# Shaping a minibinder against a DUF177 protein

The target is a DUF177 domain-containing protein from an unclassified member of the Bacteroidota. Its binding site combines an acidic loop, a stretch of exposed backbone and a largely hydrophobic patch near the C-terminus. The binder has 69 residues and three helices. All structures and binding effects here are computed, not measured, and may be mistaken.

Target sequence: MDRLNKYSIPFAGLAKGSHQYEFDIDDKFFESFENSVIKKARVHIDLDFNKSETVLTLTFRMVGSLNLNCDRCLEDFDMPIDTTEIMLVKFGEPGVGETDDIIVISHSDSHVDIAQHIYDYLSLQVPMRVVHPDDESGNPTCDPEFIAKLNEVKEESPEGPVDPRWEALKKLGFNEN

Starting binder: GEEEFLEAEAPMYAGMVEAIEEMLMPKFSLEQQRRFFAVKRQYKKYSKEYRDPEEVFMWFVKKVEQIKQ

Here is the predicted structure of the unmutated complex.
């Protein structure tokens, strides 16, 4: 876990105001995250860490590329990213009053751990269907030979009698009891 | 076409996401709750980007199942 230690930001000794940090994300960052969709990346992160009396405000500017595997043609491709995310850190009872962009840490904490949040912000850039993006005319940009072969075999509807939505809800505990 | 009719179902799936949250959040640890918020943020983003609300919902449920494990 030595490569994640730099993502534990000490704040207790910081003066109020903004402090700048930089991180370079590569493939080794993702080794710490099980089942990561992102396996390879080259991303530069500029972090503005603002300490105030009552809140820490972390602004992440993330610029670079994610290397993704296309689910359609199985070839890798690079997806450029340039995004900014803001995280608020409040002091109080952890878990109380938290949202998707607000976390709460104890007044007794001296560090804030940001690795998981970086991973989550990068994951927001990943499309739900990981496929080569279409061109400006809406045409697939996968290998044309592969697309031609794919068109030869598609047109099957796998409609079955089982409602997959109900099966998924049952797995989450939406049965009786 | 059919996709416009599927988009009309989006409020129903948003309601199901809220029901799942109400059921699971009291049972989740702090770390699981934070993971759930991250997944819910992705769900909201995908719901704006993809026209098939059932597909986005099924993606959401799969991710939530991974949190429970």
């Amino acid at each position: 876990m030595d490569r994640l230690n730099k993502y534990s930001i000490p704040f207790a000794g910081l003066a109020k105001g903004s402090h700048q940090y930089e991180f370079d994300i590569d493939d080794k960052f993702f080794e710490s995250f099980e089942n990561s969709v992102i396996k390879k990346a080259r991303v530069h992160i500029d972090l503005d860490f603002n300490k105030s009396e009552t809140v820490l405000t972390l602004t992440f500017r993330m610029v670079g590329s994610l290397n993704l595997n296309c689910d359609r043609c199985l070839e890798d491709f690079d997806m450029p990213i340039d995004t900014t995310e803001i995280m608020l850190v409040k002091f109080g009872e952890p878990g109380v009053g938290e949202t998707d962009d607000i976390i709460v840490i104890s007044h007794s904490d001296s560090h804030v751990d940001i690795a998981q949040h970086i991973y989550d912000y990068l994951s927001l850039q990943v499309p739900m269907r990981v496929v080569h993006p279409d061109d400006e005319s809406g045409n697939p940009t996968c290998d044309p030979e592969f697309i031609a072969k794919l068109n030869e075999v598609k047109e099957e509807s796998p409609e079955g009698p089982v409602d997959p939505r109900w099966e998924a809800l049952k797995k989450l505990g939406f049965n009786e009891n | 076409g059919e996709e416009e009719f599927l988009e009309a179902e989006a409020p129903m799936y948003a309601g199901m996401v809220e029901a799942i949250e109400e059921m699971l959040m009291p049972k989740f640890s702090l770390e699981q709750q934070r993971r759930f918020f991250a997944v819910k943020r992705q769900y909201k983003k995908y719901s704006k980007e993809y026209r098939d609300p059932e597909e986005v919902f099924m993606w959401f449920v799969k991710k939530v199942e991974q949190i429970k494990q």

Binder helix 2 runs from the target's acidic loop, around Glu98 and Asp100, to its exposed backbone between Ser123 and Arg129. Helices 1 and 3 meet the C-terminal patch, from Pro164 to Phe174. Each candidate mutates the incumbent, the best binder so far, and is compared with it.

## The exposed backbone and its surroundings

The first candidate combines Met23→Trp in helix 1 with Arg41→Tyr and Gln42→Asp in helix 2, and is predicted to bind far worse. In the incumbent, Met23 rests against target Leu172 and Phe174, Arg41 forms a salt bridge with target Glu85, and Gln42 hydrogen-bonds to the backbone of target Ser123. Removing a positive charge and adding a negative one may suit this acidic neighborhood poorly. However, the candidate cannot be placed reliably on the target, and the mutations' effects cannot be separated.

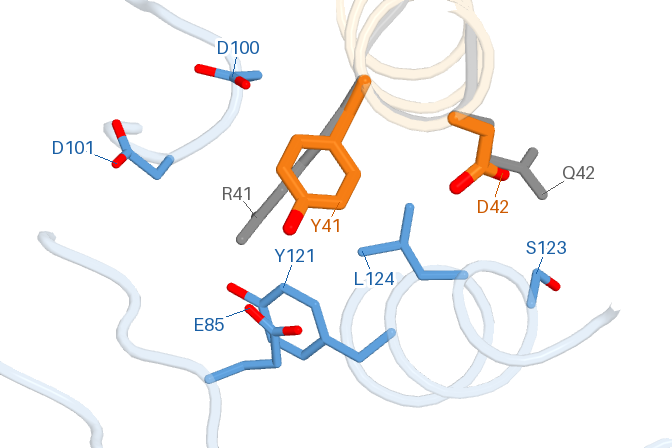
Arg41→Tyr and Gln42→Asp are overlaid on the incumbent's pose near target Glu85, Asp100, Ser123 and Leu124, with old side chains gray, new ones orange and target residues blue. Dashes in these pictures mark polar contacts in a single prediction; the text follows the consensus of the predictions, so the two can differ.

With Tyr13→Phe, Arg41→Asn and Glu55→Arg, one in each helix, the next candidate is expected to be a much weaker binder. Its position on the target is uncertain, so only the old contacts offer clues. Phenylalanine lacks the hydroxyl available for Tyr13's hydrogen bond to target Arg165, and asparagine cannot form a salt bridge with target Glu85. Glu55 pairs with target Arg129, so reversing its charge could turn attraction into repulsion.

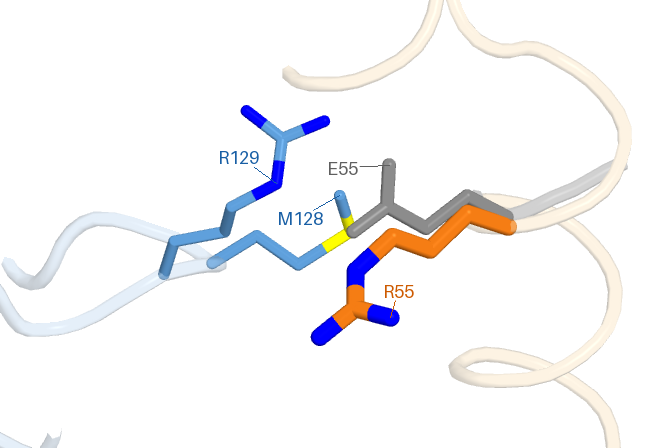
Glu55→Arg is overlaid on the incumbent's pose beside target Met128 and Arg129.

Pairing Tyr13→Arg with Tyr50→Asn, in the loop after helix 2, also gives far worse predicted binding. Tyr50 lies against target Met128 and Arg129 and hydrogen-bonds to their backbone, which the shorter asparagine may not reach. Arginine at binder position 13 would face the like charge of target Arg165. Without a dependable model of this complex, both explanations remain tentative.

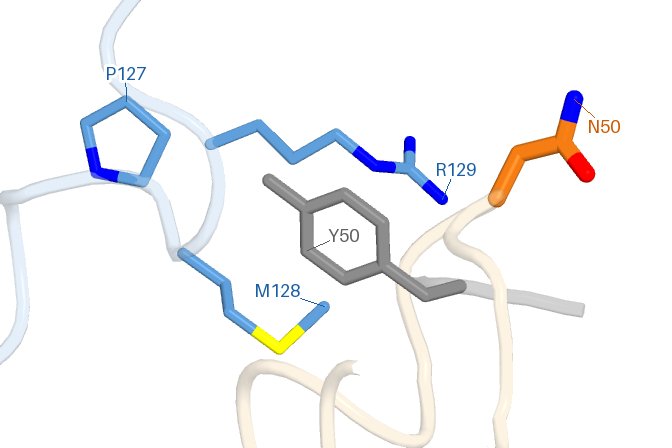
Tyr50→Asn is superimposed on the incumbent's pose near target Pro127, Met128 and Arg129.

## The C-terminal patch

A candidate carrying Phe37→Glu in helix 2 and Glu54→Arg and Met58→Ile in helix 3 is predicted to bind much worse. No clear binding arrangement emerges, but charge repulsion is plausible. Phe37 sits against target Glu98, Thr99 and Asp100, an unpromising place for another acid, while Glu54 forms a salt bridge with target Arg165. Branched isoleucine might also disturb the fit of Met58 against target Pro164, Arg165 and Ala168.

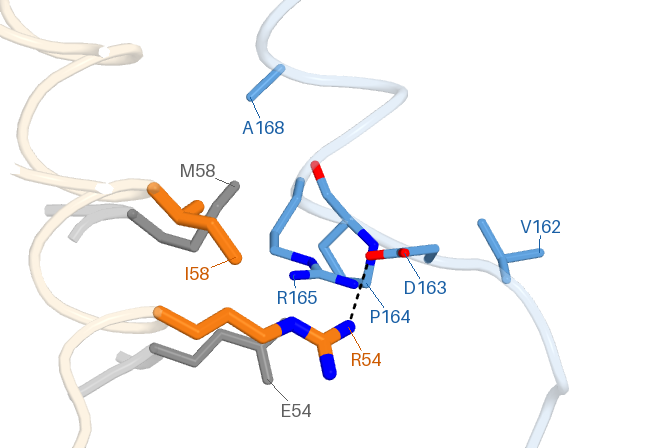
Met58→Ile and Glu54→Arg appear with target Asp163, Pro164, Arg165 and Ala168.

The single mutation Ala19→Glu in helix 1 is expected to make a stronger binder, and this candidate replaces the starting design as incumbent. Alanine touches target Phe174, whereas glutamate has no lasting partner on the target. Nearby, binder Met16 gains contact with target Leu169. The benefit may therefore be indirect, arising from how the helix settles.

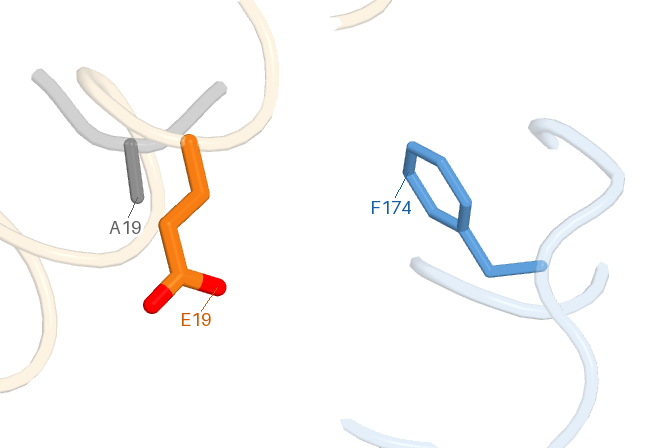
Ala19→Glu is shown beside target Phe174.

## Helix 2 and the acidic loop

Gln42→Phe leaves predicted binding about the same and is not kept. The hydrogen bond to target Ser123 disappears, while the ring lies against target Glu85, Tyr121 and Leu124. Neighbors adjust too: binder Lys44 gains a salt bridge with target Asp100, and binder Lys45 loses its hydrogen bond to the backbone of target Leu124. These gains and losses appear to cancel.

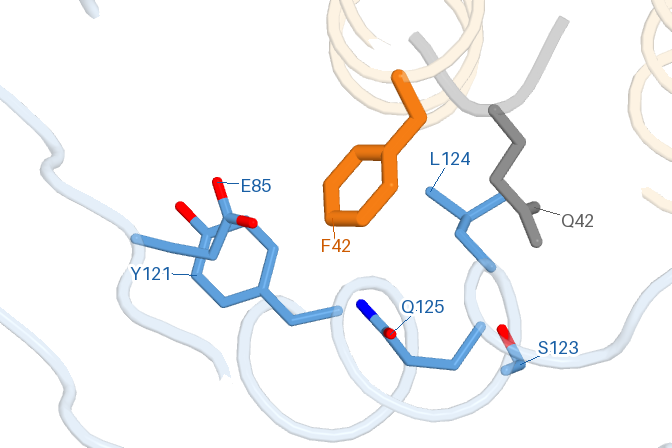
Gln42→Phe is shown among target Glu85, Tyr121, Ser123 and Leu124.

Leu30→Tyr, near the start of helix 2, yields a candidate predicted to bind far worse. Leucine rests on target Pro94, but tyrosine finds no stable contact. Binder Arg34 also loses its hydrogen bond to the backbone of target Val104, and binder Phe37 leaves target Glu98 and Thr99. The larger ring probably fits poorly and dislodges this end of the helix.

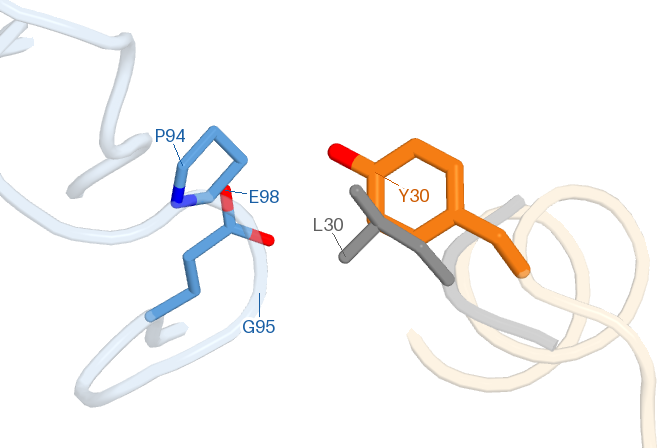
Leu30→Tyr appears with target Pro94, Gly95 and Glu98.

Together, Met23→Glu, Gln42→Arg and Lys44→Arg are predicted to improve binding, and all three enter the incumbent. Glu23 still touches target Phe174, and Arg42 preserves glutamine's contacts with target Ser123 and Leu124, including the backbone hydrogen bond. Arg44 forms a salt bridge with target Asp100, where the incumbent's lysine has no steady partner. That pairing could explain the gain, although no candidate tests Arg44 alone.

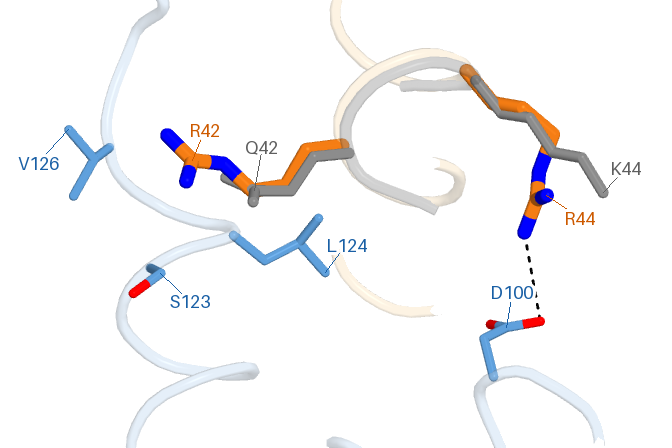
Gln42→Arg and Lys44→Arg are shown with target Asp100, Ser123, Leu124 and Val126.

The Phe37→Leu candidate is expected to be a weaker binder. Leucine fails to maintain the ring's contacts with target Glu98, Thr99 and Asp100. Binder Leu30 also parts from target Pro94, and binder Arg34 from target Val104. Hydrophobicity alone seems insufficient here, and reach or a flat surface may matter more.

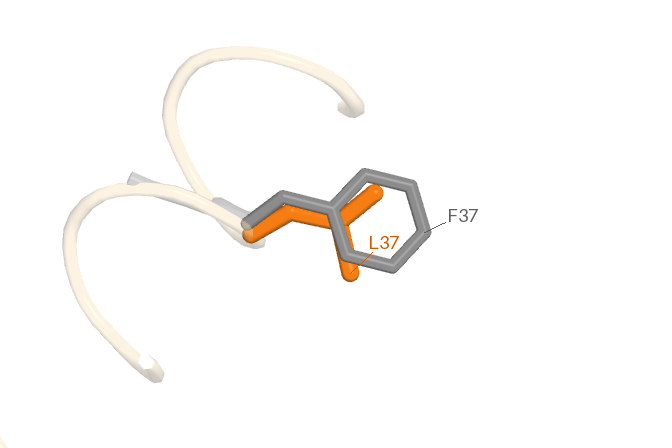
Phe37→Leu is shown with the incumbent superimposed on the candidate's pose and no target residue near enough to draw.

Combining Gly1→Asn at the binder's N-terminus with Phe37→Arg gives better predicted binding, and both mutations are carried forward. Position 1 has no persistent target contact before or after. Arg37 retains the packing against target Glu98, Thr99 and Asp100 and adds a salt bridge with Glu98. Arginine is long and flat-ended, unlike leucine, and complements the loop's charge, unlike glutamate. This makes it the likelier contributor, though its effect is not isolated.

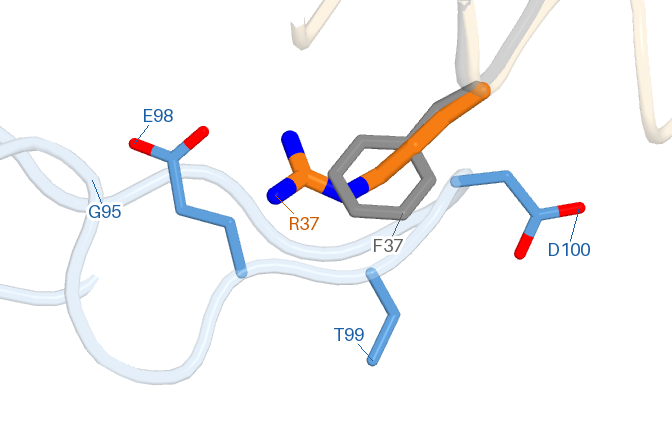
Phe37→Arg appears beside target Gly95, Glu98, Thr99 and Asp100.

## Contacts across the helical bundle

Tyr13→Phe and Met16→Ile in helix 1, joined by Leu30→Asp in helix 2, are expected to produce a far weaker binder. All three positions lose their target partners: Arg165 for Tyr13, Arg165 and Leu169 for Met16, and Pro94 for Leu30. Binder Arg34 loses its bonds to target Glu98 and Val104, and binder Glu31 approaches the like charge of target Glu34. The disruption partly resembles that from Leu30→Tyr, but the helix 1 mutations may contribute too.

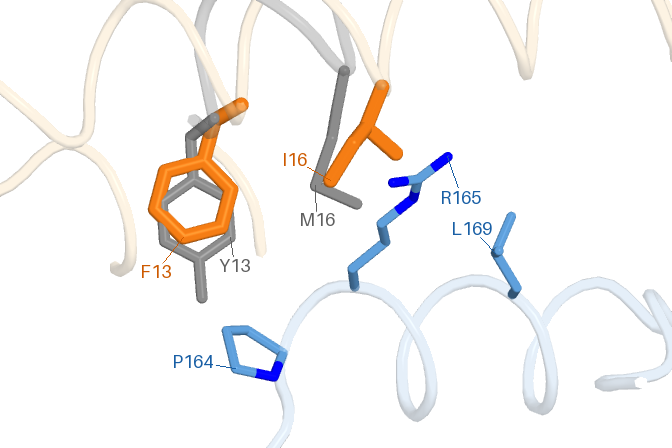
Met16→Ile and Tyr13→Phe are shown with target Pro164, Arg165 and Leu169.

The candidate with Arg42→Lys, Tyr50→Phe and the C-terminal Gln69→Ile is predicted to bind much worse. Lys42 still touches target Leu124 but loses the backbone hydrogen bond to Ser123. Phe50 stays against target Met128 but, lacking a hydroxyl, no longer bonds to the backbone there or at Arg129. Position 69 makes no regular contact in either design. Since Gln42→Phe gives up the Ser123 bond without a net penalty, suspicion leans toward the missing hydroxyl, although Lys42 lacks that ring's compensating contacts.

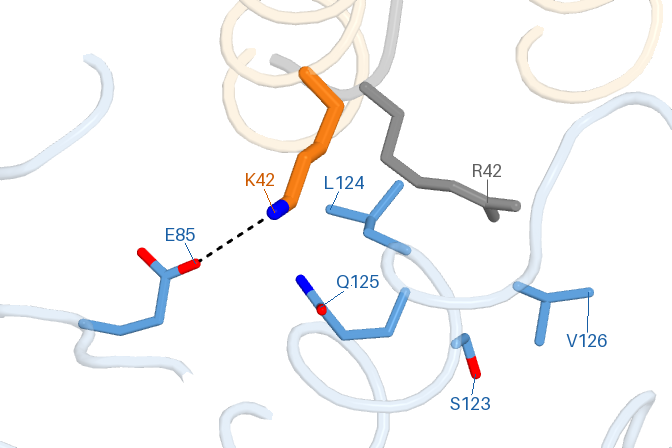
Arg42→Lys appears among target Glu85, Ser123, Leu124 and Val126.

Gly15→Glu in helix 1 with Lys68→Arg in helix 3 makes little difference to predicted binding, so the incumbent stands. Neither residue at position 15 engages the target. Arg68 keeps lysine's hydrogen bond to the backbone of target Leu172 and adds packing there, without evident benefit.

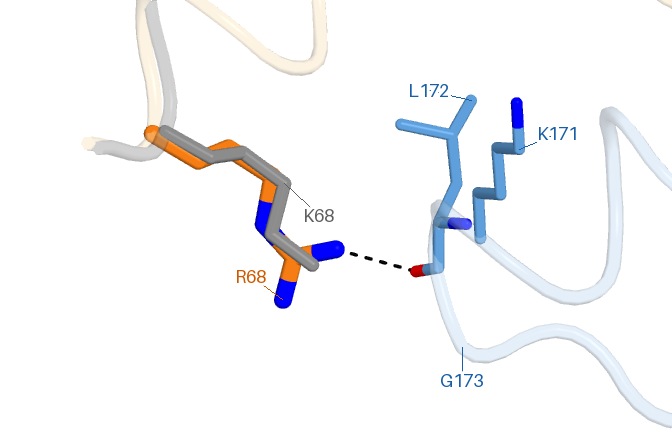
Lys68→Arg is shown beside target Lys171, Leu172 and Gly173.

On its own, Arg34→Gln in helix 2 is expected to give a much weaker binder. Arginine supplies a salt bridge to target Glu98 and a hydrogen bond to the backbone of target Val104, and the shorter, neutral glutamine keeps neither. Binder Leu30 and Arg37 also lose hold of target Pro94 and Glu98, respectively, though binder Arg41 gains a salt bridge with target Asp101. Arg34 thus appears to anchor its neighbors.

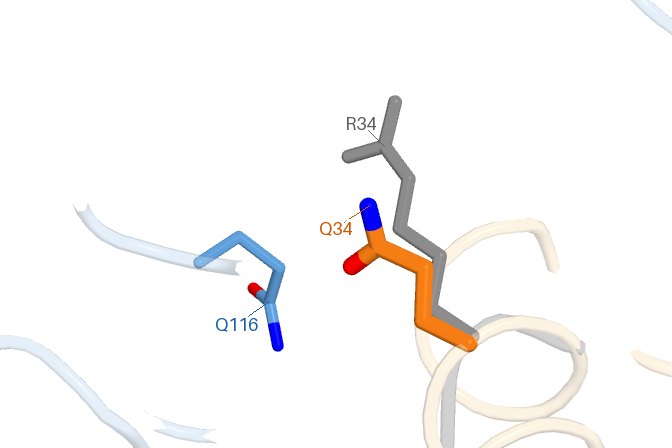
Arg34→Gln is shown near target Gln116, with the incumbent superimposed on the candidate's pose.

The Met58→Lys candidate, mutated in helix 3, is predicted to bind about as well as the incumbent and is not adopted. Methionine touches target Pro164 and Ala168, while lysine makes no sustained contact. This suggests that methionine's packing contributes little.

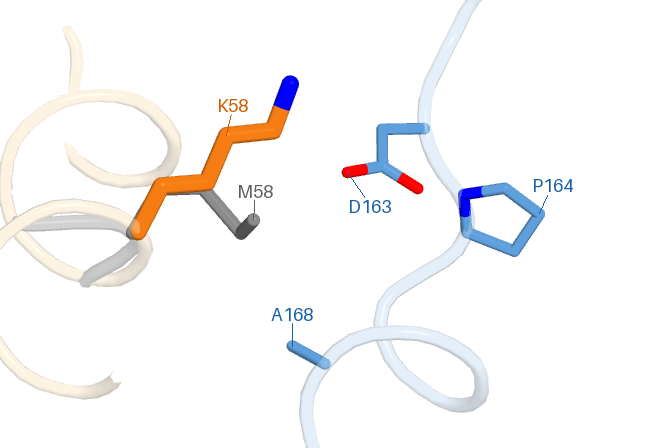
Met58→Lys appears with target Asp163, Pro164 and Ala168.

## The whole interface

The best design carries Gly1→Asn, Ala19→Glu, Met23→Glu, Phe37→Arg, Gln42→Arg and Lys44→Arg. It is predicted to bind far better than the starting design, with a confidently modelled interface.

Final binder: NEEEFLEAEAPMYAGMVEEIEEELMPKFSLEQQRRFRAVKRRYRKYSKEYRDPEEVFMWFVKKVEQIKQ

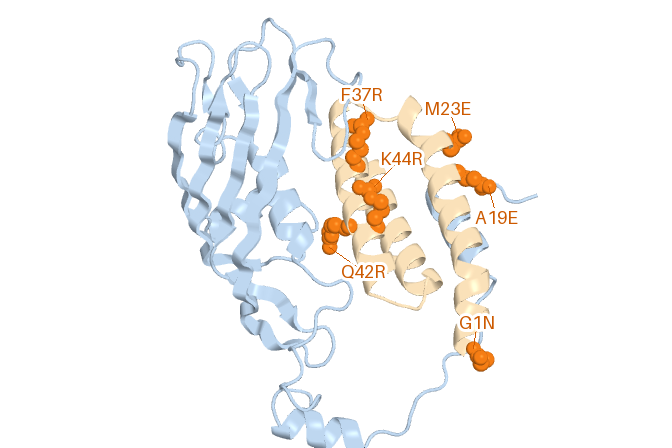
The final complex shows the target in pale blue and the binder in pale orange, with side chains that differ from the start as orange spheres.

The predictions favor a positively charged helix 2, with arginines at binder positions 34, 37, 41 and 44 facing target Glu85, Glu98 and Asp100. Among these, the evidence for Arg34 is the most direct. Leucine is preferred at position 30, against target Pro94. Along the target's exposed backbone, the favored design places hydrogen-bonding side chains at Arg42, Lys45, Tyr46 and Tyr50, although position 42 also tolerates phenylalanine in place of glutamine. Binder Tyr13, Met16, Ile20 and Val61 cover the C-terminal patch, while positions 19 and 23 accept glutamate and position 58 accepts lysine.

The predictions argue against glutamine at 34, tyrosine at 30 and leucine at 37. More tentatively, because those mutations come in groups, they discourage acids at 30, 37 or 42, neutral residues at 41, positive charges facing target Arg129 or Arg165, and removal of the hydroxyl from binder Tyr50.